# Mutating a minibinder against a Kitasatospora DsbA family protein

The target was a DsbA family protein from Kitasatospora.

Target sequence: MTTEASLPRLELWCELQCPDCRTSLDDVRALRERYGDALTIEFRHFPLERHKHAYEAAEAAEEAFAQGQGWPFVEAVLARTEELAERGQELLIEVAAGLGLDTEEIELALVDGRHTLIVDADQAEGKAIGVTGTPTYVVAGQRLDGGQSQEGLRERIVALLEA

Starting minibinder: QNDFDDEEEYEFSLEQFANKLQKFEKYVKKRSKSKDGKERLKEIAERYEYYQYLLKRVKNGEITPKELIQLLREEHDIV

A model of the two together, with the target as the first chain:
Amino acid sequence: MTTEASLPRLELWCELQCPDCRTSLDDVRALRERYGDALTIEFRHFPLERHKHAYEAAEAAEEAFAQGQGWPFVEAVLARTEELAERGQELLIEVAAGLGLDTEEIELALVDGRHTLIVDADQAEGKAIGVTGTPTYVVAGQRLDGGQSQEGLRERIVALLEA
Amino acid sequence: QNDFDDEEEYEFSLEQFANKLQKFEKYVKKRSKSKDGKERLKEIAERYEYYQYLLKRVKNGEITPKELIQLLREEHDIV
């Protein structure tokens, strides 16, 4: 059943201090309900320089993915983006604890550089393919800017997935 | 011409990782006076050398940035 190669992968280029990325979770949730396991939604790191905690949030998110709870972590932090902007690492560790993650490993991931190459490689690829802001969806070779309101964005994503 | 020339982007990653390594050395010294702290410092130093090796392979065209990410994620259970 994981042989649904006929559906292209959906990439969400995102960072956790971005309020618009919070709004994109409604689309992610709806697309998961529609396609279930047939759709892979990949979280791609794109920390914006103007958001001082976005990079460390990306490092924590990558560690949460390594612990098998990446999307719950992303969703929980995005639900509290204003707190992230004010509390930084303290919020990231609090969210991790609430999910039962190994918080010592989250704390280490914020300081020991274990995920910097992944975050930096994502960011470099995003810039190379023309991502300039978050959220940005990429599917079937098409880049869709979700940082500005676009009518029918979810419908366009569905059309590209099923083309 | 190309704003995303691969050499400058990946040298930038190395500088950020080197800064993390320095911060981590201070973190371990502050938290641990034990054998466990010294072992973690050794692991980080080995990770730094490994990352330099991987970035050289990307720079030389031996692996792509996507292959780099895949290799690193397959090794996620380290530390």
């Amino acid at each position: 059943m994981t042989t649904e190669a006929s559906l292209p992968r959906l990439e969400l280029w995102c960072e956790l201090q971005c309020p618009d990325c919070r709004t994109s979770l409604d689309d992610v949730r709806a697309l998961r309900e529609r396609y279930g396991d047939a759709l892979t939604i990949e979280f791609r790191h794109f920390p914006l320089e103007r958001h001082k905690h976005a990079y460390e949030a990306a490092e924590a998110a990558e560690e949460a993915f390594a612990q098998g709870q990446g999307w719950p972590f992303v969703e929980a932090v995005l639900a509290r983006t204003e707190e992230l902007a004010e509390r930084g690492q303290e919020l990231l560790i609090e969210v991790a604890a609430g999910l039962g993650l190994d918080t010592e490993e989250i704390e280490l991931a914020l300081v020991d550089g274990r995920h910097t190459l992944i975050v930096d490689a994502d960011q470099a690829e995003g810039k190379a393919i023309g991502v300039t802001g978050t959220p940005t969806y990429v599917v079937a070779g098409q880049r869709l800017d979700g940082g500005q309101s676009q009518e029918g964005l979810r419908e366009r994503i569905v059309a590209l997935l099923e083309a | 011409q190309n704003d995303f020339d691969d050499e400058e982007e990946y040298e930038f990653s190395l500088e950020q990782f080197a800064n993390k390594l320095q911060k981590f050395e201070k973190y371990v010294k502050k938290r641990s006076k034990s054998k466990d702290g010294k072992e973690r410092l050794k692991e980080i130093a080995e990770r730094y050398e490994y990352y330099q090796y991987l970035l050289k392979r990307v720079k030389n065209g031996e692996i792509t940035p996507k292959e780099l990410i895949q290799l690193l994620r397959e090794e996620h259970d380290i530390v």

All structures were computer models, and the effects on binding were predicted from them rather than measured.

## 1. Y51D

Y51D, in binder helix 2, was predicted to bind more weakly than the starting design, which served as the template. The tyrosine had hydrogen-bonded to the backbone of target R114 and rested against R114 and L117. Aspartate is much shorter and may have covered these poorly, although the design could not be placed reliably.

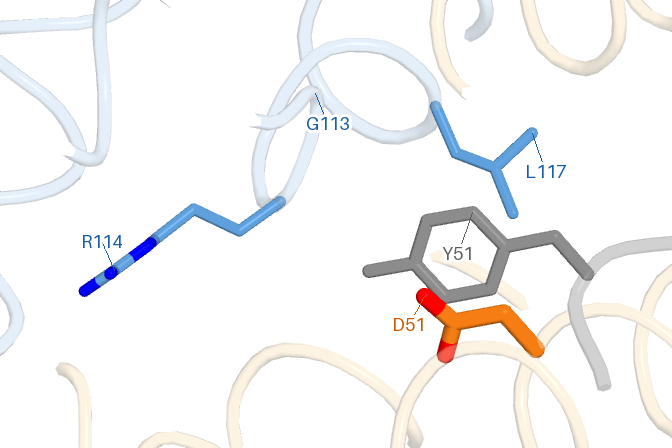
Y51D beside target G113, R114 and L117, with the old side chain in gray, the new one in orange and target residues in blue. Each close-up shows one of several predicted models, with close polar atoms joined by dashes; the text goes by what most predictions agree on, which may be fewer bonds.

## 2. Y10K/F24G/R47E

Weaker binding was predicted for Y10K/F24G/R47E. In the template, Y10 only grazed target A121 and A124, F24 lay against V111 and D112, and R47 formed a salt bridge with D112. Glycine removes a packing side chain, and glutamate could repel D112. With no dependable model, these effects could not be separated.

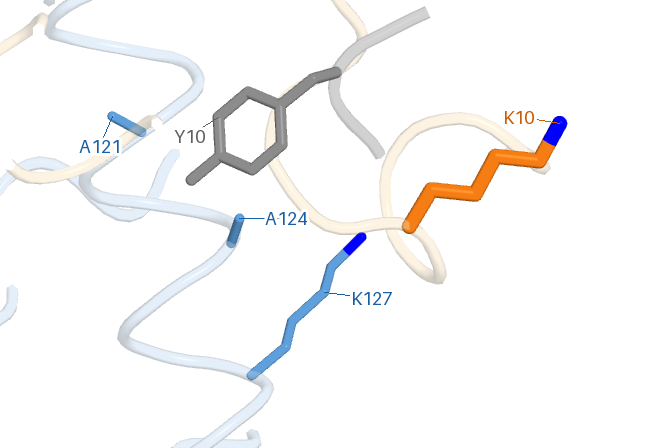
Y10K near target A121, A124 and K127.

## 3. K20L

The helix 1 mutation K20L also gave a design predicted to bind more weakly. The lysine had paired with target E59, hydrogen-bonded to the L110 backbone and touched V111, G113 and T116. The new arrangement was uncertain, but leucine can make neither polar interaction, which probably explains the loss.

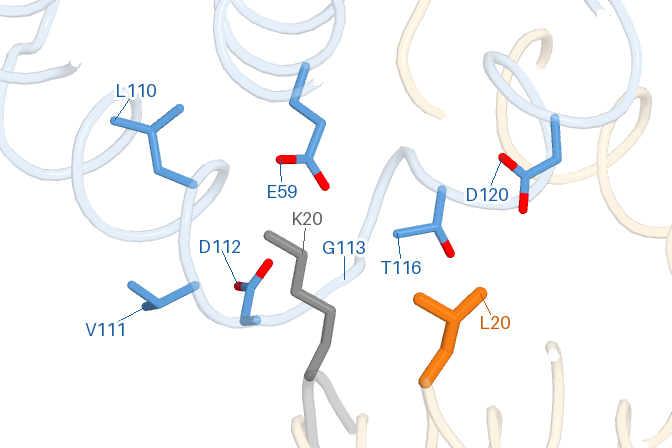
K20L with target E59, L110, V111 and T116.

## 4. F17E

With F17E, predicted binding was weaker and no reliable complex emerged. The helix 1 phenylalanine had sat against G113 in a target loop. Glycine leaves the backbone exposed to close packing, and burying a carboxylate there, next to acidic D112, may have been costly.

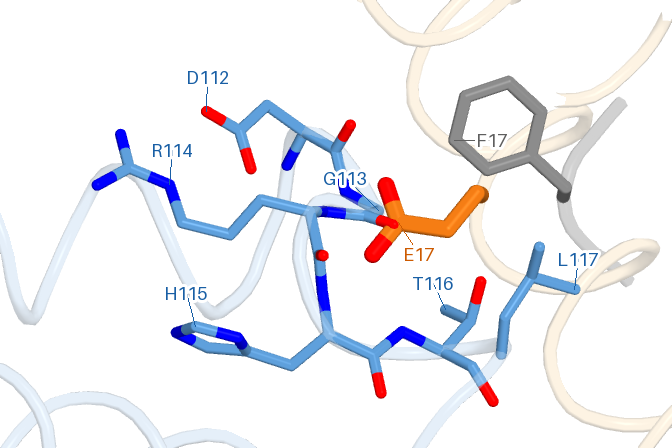
F17E beside target D112, G113 and T116.

## 5. F17L/K23L/H76R

F17L/K23L/H76R was predicted to bind more weakly than the template. Binder F17 had contacted target G113 and H76 had contacted A66, while K23 had no consistent partner. The design's position on the target was unresolved, so no single mutation could be blamed.

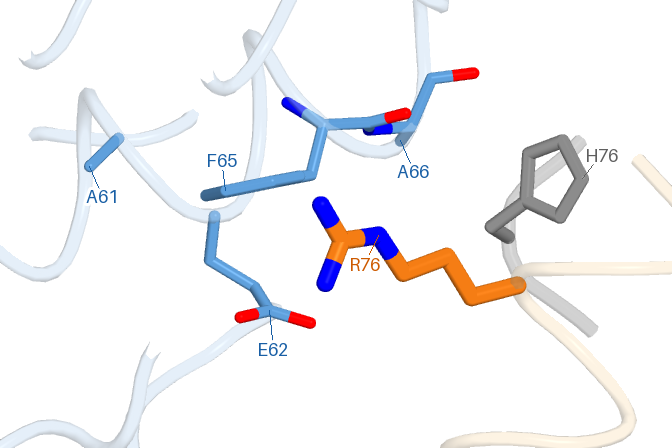
H76R with target E62, F65 and A66.

## 6. H76I

For H76I, near the end of binder helix 3, the prediction was again weaker binding. The histidine's contact with target A66 might seem to invite a hydrophobic replacement, but branched isoleucine has a different shape and cannot form side-chain hydrogen bonds. The model was too uncertain to show whether either mattered.

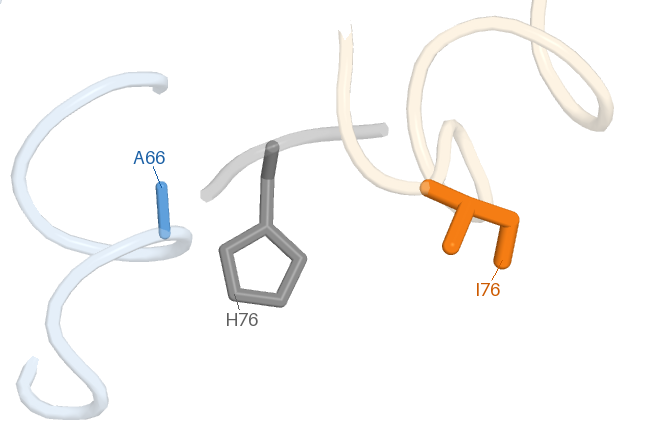
H76I beside target A66.

## 7. D5I/F24L

D5I/F24L was expected to bind more weakly and had no well-defined binding position. D5, in a binder loop, had made no lasting target contact, whereas F24 had covered target V111 and D112. Those contacts did not reveal which mutation was responsible.

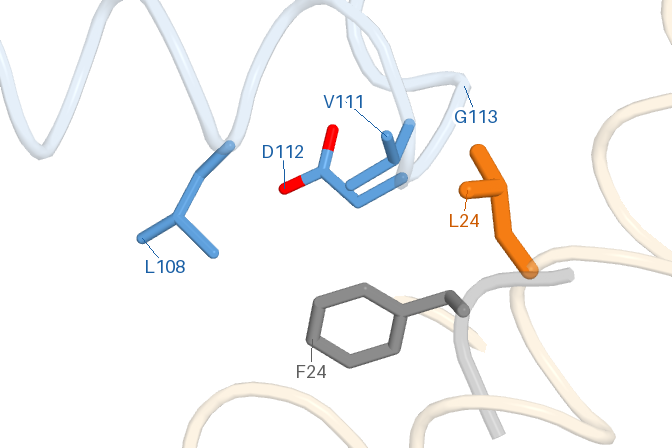
F24L near target L108, V111 and D112.

## 8. Q16L

Q16L, in helix 1, weakened predicted binding, so the starting design remained the template. The glutamine had leaned on target Y55. Leucine lacks an amide that could hydrogen-bond to this tyrosine or nearby D120, a tentative explanation given that the design could not be positioned with confidence.

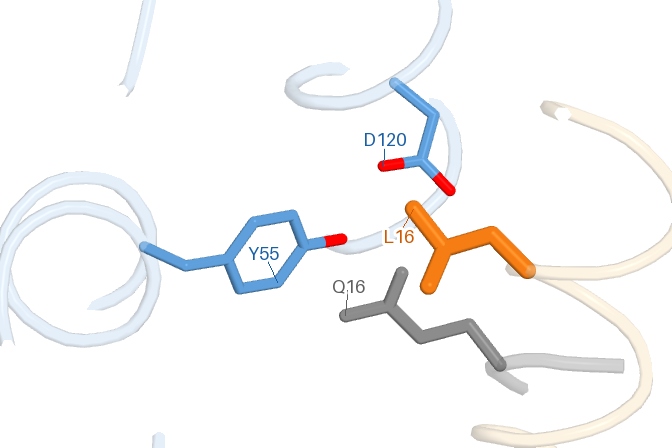
Q16L with target Y55 and D120.

## 9. F17L/K66R/H76R

F17L/K66R/H76R was predicted to bind more tightly and became the template. L17 touched target T116 rather than G113, while binder K20 lost its T116 contact. In helix 3, K66 had paired with target E125. R66 instead formed salt bridges with E11 and E42 on the target's strands, despite the positive R9 and R44 nearby. R76 retained the contact with target A66 and added a salt bridge to E62.

Arginine's reach and broad charged end plausibly suited these glutamates. Design 5 had shared F17L and H76R, which points to K66R helping, K23L hurting, or both.

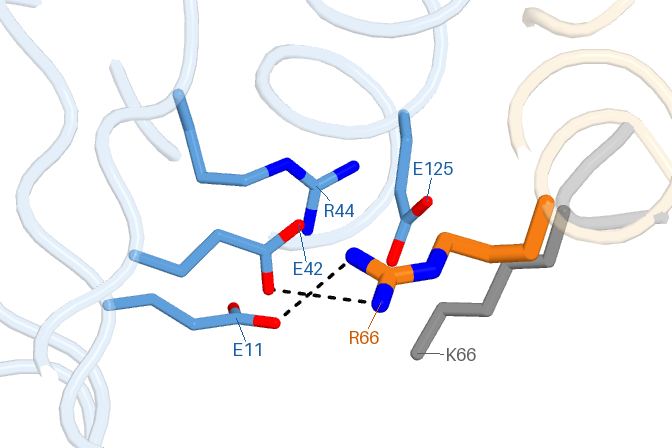
K66R with target E11, E42, R44 and E125.

## 10. R31W/R40L/R47E

Far weaker binding was predicted for R31W/R40L/R47E. These arginines, in helices 1 and 2, had formed salt bridges with target E107, E104 and D112, respectively, and R47 had also hydrogen-bonded to the D112 backbone. No credible complex was obtained. Losing positive charge along this acidic stretch probably outweighed any relief of repulsion from target R114.

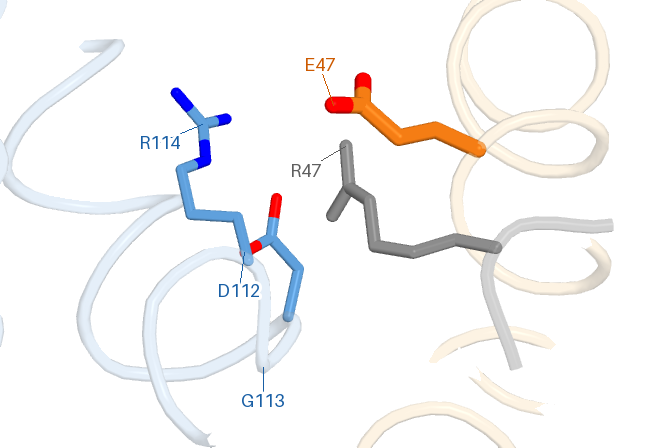
R47E beside target D112, G113 and R114.

## 11. E9L/I44F

E9L/I44F gave tighter predicted binding, and both mutations were carried forward. In helix 1, E9 had only brushed target A124 and K127, whereas L9 settled against D120 and A121. In helix 2, F44 touched target D112 as isoleucine had. Binder S13 and Q16 gained hydrogen bonds to D120, and Q16 another to Y55. Replacing a carboxylate with leucine may have let helix 1 sit more snugly by D120, although neither mutation was tested alone.

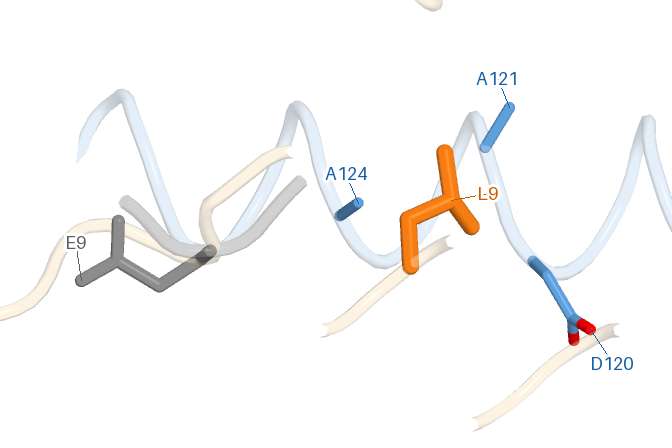
E9L with target D120, A121 and A124.

## 12. F4V

The F4V design, altered in the binder's N-terminal loop, was predicted to bind more tightly and replaced the template. Phenylalanine had contacted target A124, while valine reached both A124 and E125. Binder Q16 also gained packing against target Y55. The compact side chain may have fitted this helix surface better than a bulky ring.

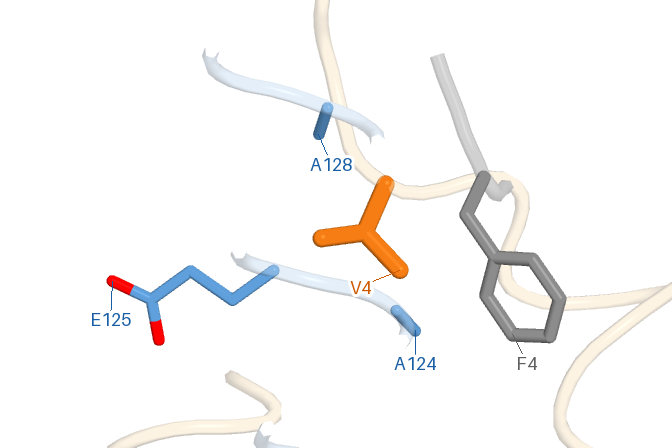
F4V near target A124, E125 and A128.

## 13. Y51D

On the current template, Y51D left predicted binding about the same and was not kept. Aspartate still touched target L117 but lost the tyrosine's packing and backbone hydrogen bond with R114. Elsewhere, binder Q16 lost contacts with target Y55 and D120, while P65 and R66 gained contacts with E125. The contrast with design 1 suggests that the interface had become less dependent on Y51.

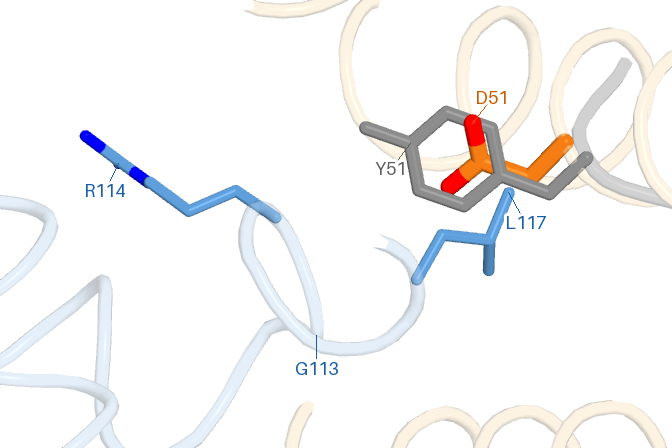
Y51D with target G113, R114 and L117.

## 14. K20E/L68Q/I69F

K20E/L68Q/I69F was predicted to bind far more weakly, with no trustworthy placement. K20E put a negative charge where lysine had engaged target E59 and the L110 backbone. In helix 3, L68 had packed against target L117, and I69 against I118, A121 and D122. Charge repulsion, a polar glutamine on a hydrophobic patch and a bulkier ring could each have contributed.

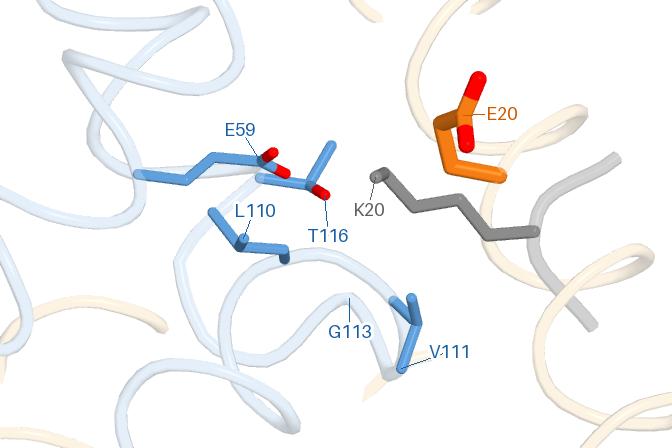
K20E near target E59, L110 and V111.

## 15. F24L

F24L alone tightened predicted binding, making this design the template. Leucine gave up the ring's contact with target L108 but kept V111 and D112. Binder K20 and K23 gained contacts with V111, and V4 with A128, although Q16 lost its hydrogen bond to D120. The smaller residue may have let its neighbors close around V111. The weaker prediction for design 7 could therefore have reflected D5I or the earlier template.

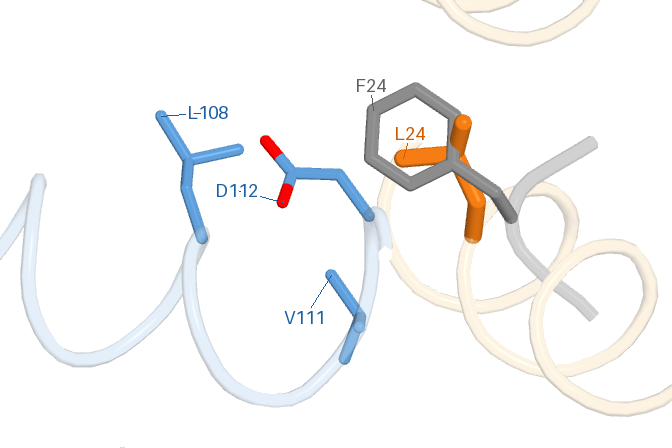
F24L with target L108, V111 and D112.

## 16. F12I/Y51D

Predicted binding was weaker for F12I/Y51D, which was discarded. In helix 1, F12 had packed against target D120, which isoleucine scarcely reached, and binder S13 lost its packing there too. D51 again kept target L117 but lost R114. New contacts from binder Y27 to target E107 and from R40 to E105 apparently did not compensate. Because Y51D had varied in effect between templates, F12I could not be singled out.

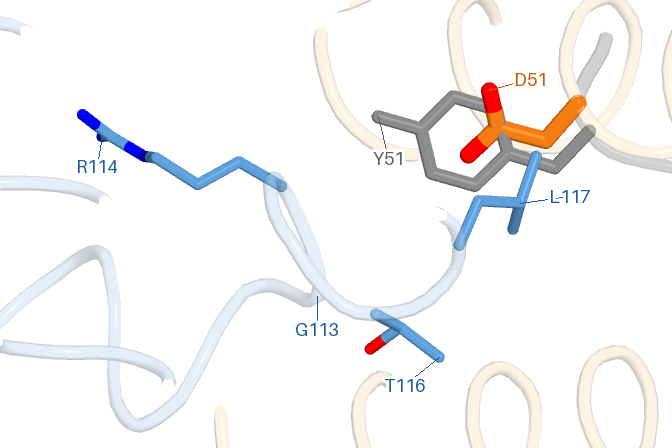
Y51D beside target R114, T116 and L117.

## 17. K20P/Y27R

K20P/Y27R, both in helix 1, led to a prediction of far weaker binding. Proline cannot reproduce the lysine's bonds to target E59 and L110, and it tends to disrupt helices. Arginine replaced a ring that had lain on hydrophobic target L108 and V111. Either could have been damaging, but the complex was too poorly defined to tell.

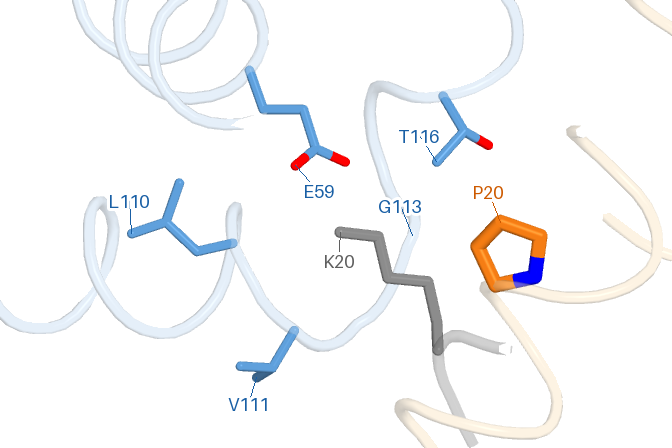
K20P with target E59, L110 and V111.

## 18. D3P/K26E/P65I

D3P/K26E/P65I was predicted to bind about as tightly as the template and was not adopted. P3 lost the aspartate's marginal contact with target A128, and binder position 26 had no regular partner before or after. In helix 3, I65 touched target A121 where proline had touched E125. These peripheral changes may have been minor or offset one another.

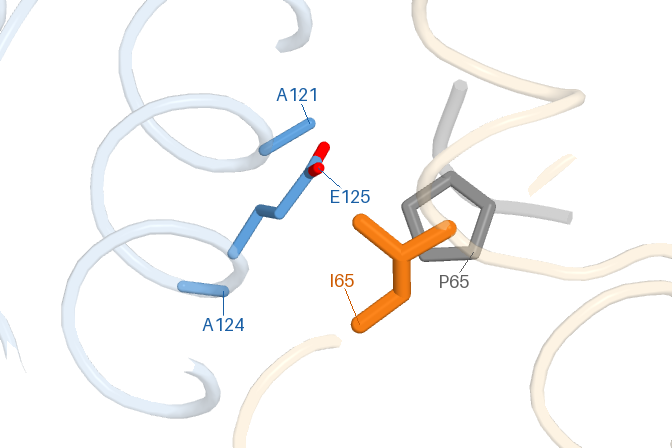
P65I near target A121, A124 and E125.

## Final design and the target's preferences

Design 15 was the best overall and was predicted, with a confidently modelled interface, to bind far more tightly than the starting design. It carried F4V/E9L/F17L/F24L/I44F/K66R/H76R.

Final sequence: QNDVDDEELYEFSLEQLANKLQKLEKYVKKRSKSKDGKERLKEFAERYEYYQYLLKRVKNGEITPRELIQLLREERDIV

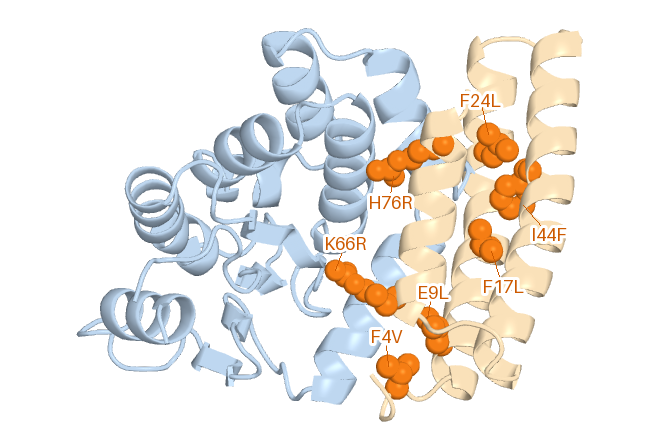
The final complex, with the target in pale blue, the binder in pale orange and side chains that differ from the start as orange spheres.

The predictions favored positive binder residues facing the target's acidic groups. Lysine at position 20 engaged target E59 and the L110 backbone, and every design replacing it had weaker predicted binding. Binder R31, R40 and R47 met target E107, E104 and D112, while R66, R73 and R76 addressed E42 and E62.

Between these charges, the models favored mostly compact hydrophobic side chains: binder V4 and L9 along target D120 to A128, L17 on G113, L24 beside Y27 on V111, and L68, I69 and L72 over L117 and I118. Glutamine was preferred to leucine at binder position 16, facing target Y55, while the value of Y51 depended on the template.

The predictions argued against acidic residues at binder positions 17, 20 and 47, isoleucine at 76, proline within helix 1, and removing the arginines along the target's acidic stretch, although several of these changes were tested only in combination.